The target was the ribonuclease VapC from Planctomycetales: MHPRTLLDTDVLSGLMKRNQTALNRARKYLSIHQSFTISLMTRFELMRGLQVKQASAQLAAFAVFCNNNVVLPLNDNVIVRAAEIYADLYRRGALIPDADILIAATAIENDLVLATNNVDDFARIADLQIDNWLTSS

The starting design was a 67-residue minibinder: QRDRARAFLRSRREAAEDALELLVGDDDDDEELLRLLREYLEARRSGNPEEYVAAMARIRRRRRRRR

Predicted structure:
């Protein structure tokens, strides 16, 4: 089964580095769902890294990627959910970075599985389904 | 008109596939590809489907020649 999935920054970076496991998963995913989905937070994280490197060609290619795939906004219900996740993790002494909390909230509020290599951090979040496209199992 | 509708439907999935291949491509020093990508992005901002579909076709042709 190939559920609707939100790709995080690590997975996109792995694709850019030609990780073969991720590429096989990505191609199969498109055969079923026709486009990728990322959060606006992931767009920011990729863009800032490419801007730091002044990677003009990669910036243009990523802009094309964003224009031809789905980039989900940080709307009000995502922000409310992110604040709830933050408070729960804070009370448990298990905080993760704000960017990761916003990505998780985006996945939850849009009924998406999160594809990430950072399984241990995201596993702390209730109601989040996780998959890792960078490893074979 | 039917041909244009087919091009739009076909191009949605193909565009995502093309975008993936551009993202993973080894073309960092290809100045012609960079120019074509910028043309595509400009055509996309203008909102003219015939223009950005044609621009993507040029990108696809360039990448096949550089492979």
């Amino acid at each position: 089964m190939h559920p609707r999935t939100l790709l995080d920054t690590d997975v996109l970076s792995g694709l850019m580095k030609r990780n073969q496991t991720a590429l096989n998963r990505a191609r199969k995913y498109l055969s079923i769902h026709q486009s990728f989905t990322i959060s606006l937070m992931t767009r920011f994280e990729l863009m800032r890294g490419l801007q730091v490197k002044q990677a003009s060609a990669q910036l243009a290619a990523f802009a094309v990627f964003c224009n031809n795939n789905v980039v989900l906004p940080l709307n009000d219900n995502v922000i409310v959910r992110a604040a709830e996740i933050y408070a729960d993790l804070y009370r448990r002494g298990a905080l993760i970075p704000d960017a990761d909390i916003l990505i998780a909230a985006t996945a939850i509020e849009n009924d998406l599985v999160l594809a990430t290599n950072n399984v241990d951090d995201f596993a702390r979040i209730a109601d989040l389904q996780i998959d890792n496209w960078l490893t074979s199992s | 008109q039917r041909d244009r509708a087919r091009a739009f439907l076909r191009s949605r999935r193909e565009a995502a596939e093309d975008a993936l291949e551009l993202l993973v491509g080894d073309d960092d020093d290809d100045e012609e590809l960079l120019r074509l990508l910028r043309e595509y992005l400009e055509a996309r901002r203008s909102g003219n489907p015939e223009e950005y579909v044609a621009a993507m076709a040029r990108i696809r042709r360039r990448r096949r020649r550089r492979r």

The site was largely helical. Target L15, M16, L23, L30, F36, F62 and F65 formed a nonpolar surface facing binder helix 2, with target R18 and R27 supplying positive charge. Binder helix 3 lay along the target stretch from S56 to N68. Nothing here was measured: every structure and every effect on binding is a prediction.

## Mutant 1: A16L, L23F

With A16L and L23F, the binder was predicted to hold the target far less firmly than the starting design. In helix 2, binder A16 had rested on target L30, and binder L23 against target M16, F62 and F65. The mutant could not be placed reliably. Crowding by the larger side chains is plausible, but neither was tested alone.

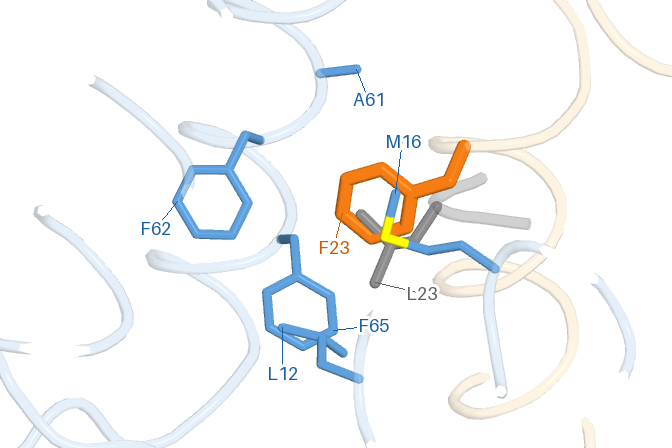
Binder L23F beside target M16, F62 and F65, with the old side chain gray, the new one orange and target residues blue. Throughout, dashed lines are the polar contacts of just the one model drawn; the text goes by what most predictions agree on, which may be fewer bonds.

## Mutant 2: E21V, R38A, R44K, M56L

Predicted binding, given E21V, R38A, R44K and M56L, dropped sharply. Binder E21 had formed a salt bridge with target R27, while binder R44 hydrogen-bonded to target N68 and the N67 backbone. The other two positions only grazed the target. No dependable complex emerged, but valine cannot form a salt bridge, and lysine lacks arginine's broad hydrogen-bonding group.

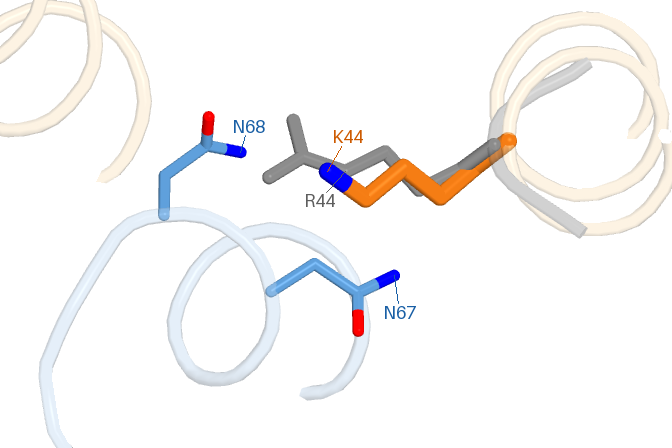
Binder R44K beside target N67 and N68.

## Mutant 3: R13E, L20Q

Set against the current lead, still the starting design, the R13E/L20Q mutant was far inferior in modelled binding. Binder R13 had hydrogen-bonded to the backbone of target L30, and binder L20 had touched target F36. The new arrangement was uncertain. Losing a hydrogen-bond donor or putting an amide on a nonpolar surface could each have been costly.

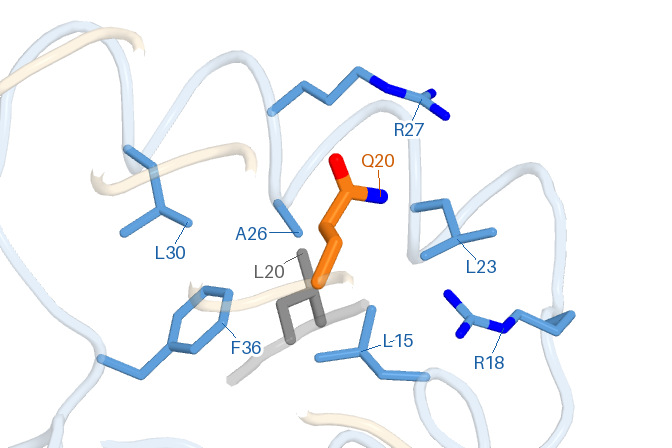
Binder L20Q among target L23, A26, L30 and F36.

## Mutant 4: G25T, L37M

With G25T and L37M, the binder was predicted to hold the target more firmly. In helix 3, binder L37 had met only target A60, whereas methionine spread across target A57, A60, A61 and V64. Its flexible chain probably suited this alanine-rich face. Binder position 25 brushed target R18 before and after, although a contribution from threonine cannot be excluded. Both replacements were carried forward.

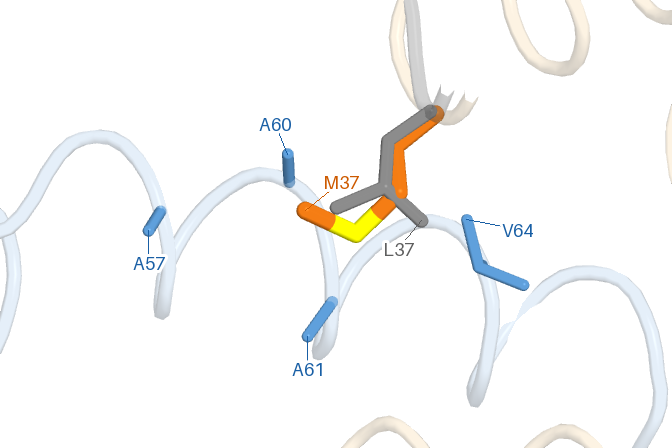
Binder L37M beside target A57, A60, A61 and V64.

## Mutant 5: E17D, E21A, M37R, Y40T

Computed binding, given E17D, E21A, M37R and Y40T, fell far below that of the new lead. Binder E17 had touched target L30, and binder Y40 had covered target V64 while hydrogen-bonding to target N68. Both were shortened, the partner of target R27 was removed, and binder position 37 became charged. With no reliable structure, these possible causes remained inseparable.

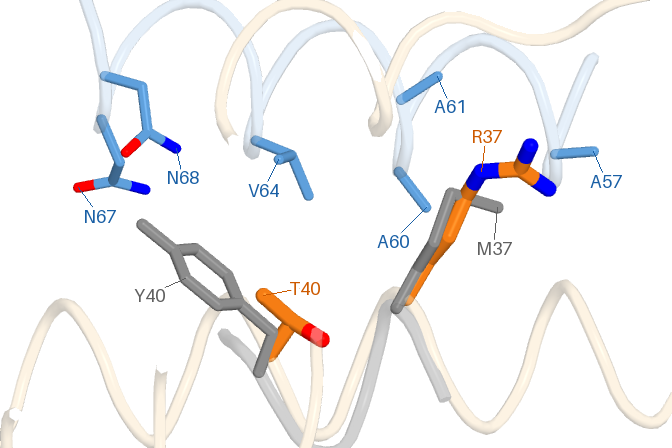
Binder M37R and Y40T, laid onto the earlier pose, near target A60, V64 and N68.

## Mutant 6: A16E, L20E, D26S

The A16E/L20E/D26S mutant was far inferior to the current lead in predicted binding. Binder A16 and L20 had lain against target L30, S35 and F36, and binder D26 had paired with target R18. The mutant found no convincing placement, perhaps because burying carboxylates on a mostly nonpolar surface strips them of water without compensation.

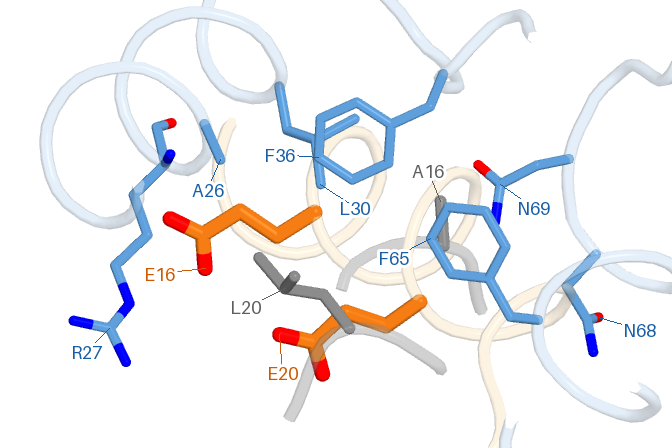
Binder A16E and L20E, laid onto the earlier pose, near target L30, F36 and F65.

## Mutant 7: L22S, L23I

With L22S and L23I, the modelled binder held the target far less firmly. Binder position 22 still touched target V64, but with a smaller, polar side chain. Binder I23 reached target L12 while losing target A61 and F62, and the backbone hydrogen bond from binder V24 to target R18 disappeared. Together the replacements may have unseated helix 2.

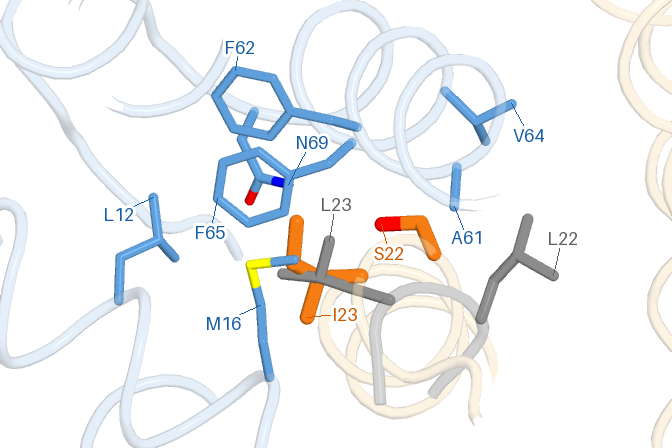
Binder L23I and L22S near target L12, M16, F62, V64 and F65.

## Mutant 8: L20V, L41I, R44M

Predicted binding dropped steeply with L20V, L41I and R44M. Binder L20 had met target F36, binder L41 had fitted against target A60, A63 and V64, and binder R44 had bonded to the target N67 backbone. No trustworthy complex was obtained. Branching near the backbone may have spoiled the leucines' fit, and methionine cannot donate arginine's hydrogen bond.

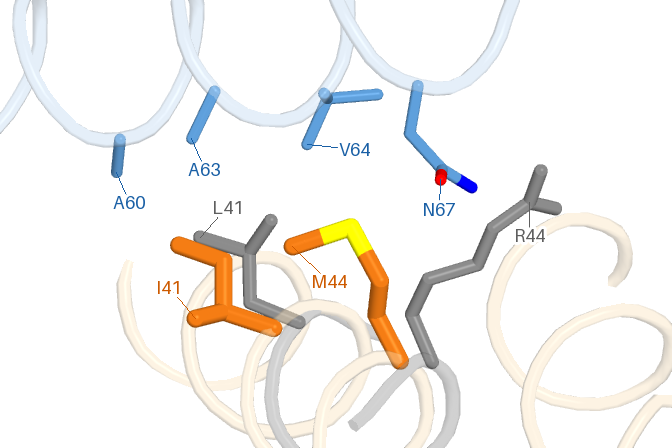
Binder L41I and R44M beside target A60, A63, V64 and N67.

## Mutant 9: L23M, D28N

Compared with the current lead, the L23M/D28N mutant was about equal in computed binding. Binder M23 kept target M16 and F65 but lost target A61 and F62, while binder loop position 28 remained peripheral. Flexible methionine apparently made an adequate substitute for leucine. Neither replacement was kept.

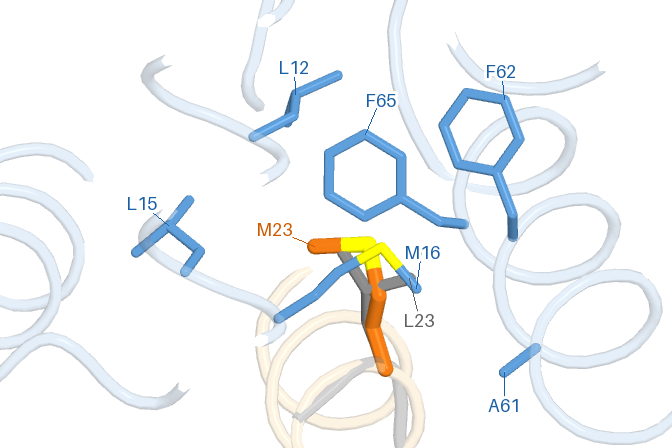
Binder L23M among target M16, A61, F62 and F65.

## Mutant 10: R13G, A19L, L20I

With R13G, A19L and L20I, the binder was expected to hold the target far less firmly. Binder position 19 moved from target V64 and F65 to target L30. Binder I20 gained neighbours, but the salt bridge to target R27 passed from binder E21 to E17. These shifts suggest a displaced helix, which glycine may also have destabilized.

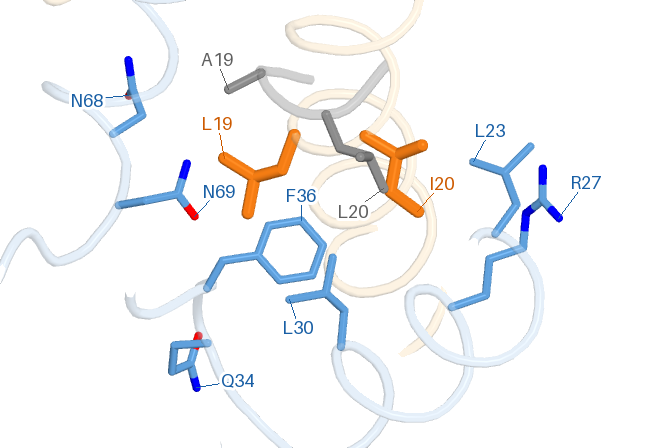
Binder L20I and A19L near target R27, L30 and F36.

## Mutant 11: A19S, D26V, D28E

Predicted binding, given A19S, D26V and D28E, rose. Binder S19 stayed against target F65 and added a hydrogen bond to target N69. In the loop, binder position 26 traded its salt bridge with target R18 for packing against target A57, Q58 and A61. Binder E28, longer than aspartate, hydrogen-bonded to the backbone of target S56, A57 and Q58, probably capping that helix's start. All three were retained, their individual contributions unresolved.

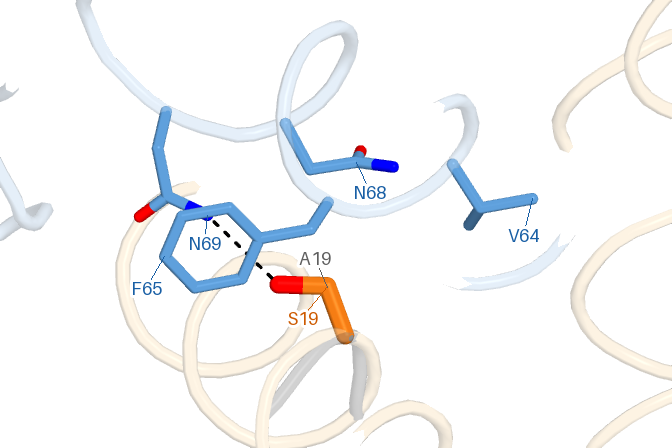
Binder A19S beside target V64, F65, N68 and N69.

## Mutant 12: L9N, A16V

The L9N/A16V mutant was essentially indistinguishable from the new lead in modelled binding. In helix 1, binder position 9 lost its contact with target Q34, while binder V16 met target L30 and S35 as alanine had. A modest nonpolar enlargement therefore seemed tolerable. The lead was unchanged.

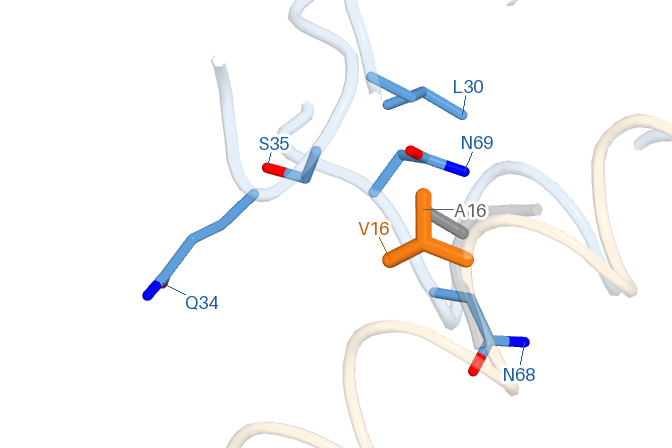
Binder A16V beside target L30, Q34 and S35.

## Mutant 13: R13N, E28F

With R13N and E28F, the binder was predicted to hold the target less firmly. Binder N13 kept the backbone bond to target L30 and added others to target H33 and Q34. Binder F28, however, merely skimmed target A57. Losing glutamate's hydrogen bonds probably outweighed those gains.

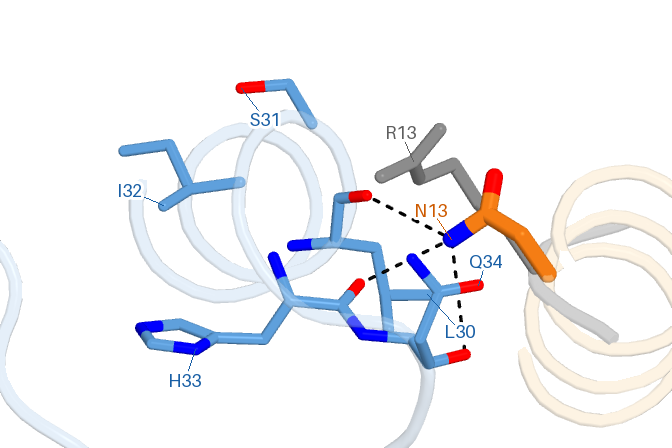
Binder R13N beside target L30, H33 and Q34.

## Mutant 14: A15M, E17R, E28L, M37R

Computed binding fell sharply with A15M, E17R, E28L and M37R. Binder M15 and R17 scarcely reached target N68 and L30, respectively. Binder L28 abandoned the backbone bonds for contact with target R18, and binder R37 made no lasting contact. Both mutants carrying M37R fared badly, consistent with charge being unsuited to that nonpolar face.

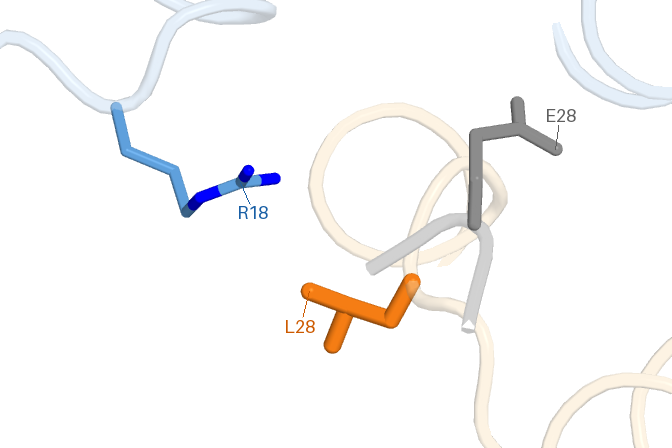
Binder E28L near target R18, with the old binder laid onto the new pose.

## Mutant 15: L22I, E28H, Y40V, L41F

Against the current lead, the L22I/E28H/Y40V/L41F mutant was far inferior in predicted binding. Binder I22 lost target V64, and binder H28 lacked glutamate's backbone bonds. Binder V40 no longer reached the target, while binder F41 only grazed it. Helix 3 apparently fitted less closely, since binder M37 also lost contacts.

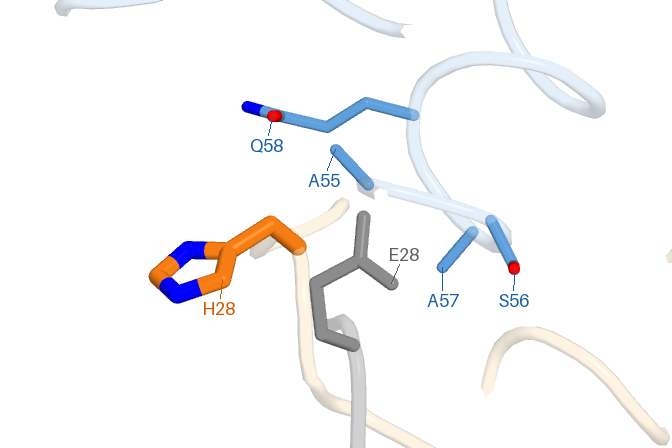
Binder E28H beside target A55, S56, A57 and Q58.

## Mutant 16: A15R, D18E, L20F, R67Q

With A15R, D18E, L20F and R67Q, the binder was predicted to hold the target more firmly. Binder L20 had touched only target F36, whereas phenylalanine also reached target L15, L23, A26 and F65. Binder position 15 stayed against target N68, and binder positions 18 and 67 remained outside the interface. Fuller occupation of a nonpolar hollow is the likeliest explanation, though L20F was not isolated. All four replacements were kept.

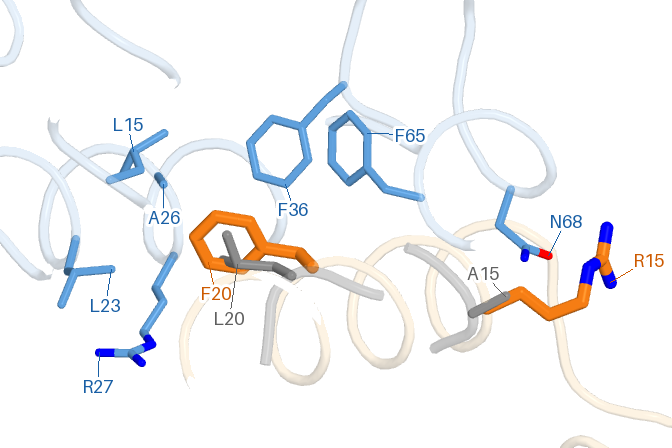
Binder L20F and A15R near target L15, L23, A26, F36, F65 and N68.

## What the predictions favor

Mutant 16 was the best design overall, with predicted binding far above the start. It carried A15R, D18E, A19S, L20F, G25T, D26V, D28E, L37M and R67Q: QRDRARAFLRSRRERAEESFELLVTVDEDDEELLRLMREYLEARRSGNPEEYVAAMARIRRRRRRRQ

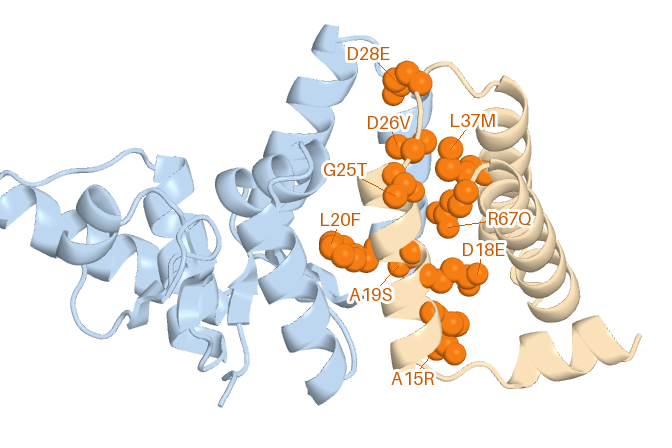
The final complex, with the target pale blue, the binder pale orange and side chains that differ from the start as orange spheres.

The predictions favor a nonpolar centre on the binder: an aromatic ring at 20, leucine or methionine at 23, and alanine or valine at 16. Binder L22, V26, M37, Y40 and L41 extend this surface along the target helix from A57 to V64.

Around that centre, they favor polar groups of suitable reach: binder E28 for the target S56–Q58 backbone, binder S19 for target N69, binder E21 for target R27, and binder R13 and R44 for the target backbone at L30 and N67, respectively.

They argue against polar or β-branched residues at binder position 20, arginine at 37, small residues at 40, and giving up glutamate at 28. Because every mutant combined replacements, each of these preferences remains an inference.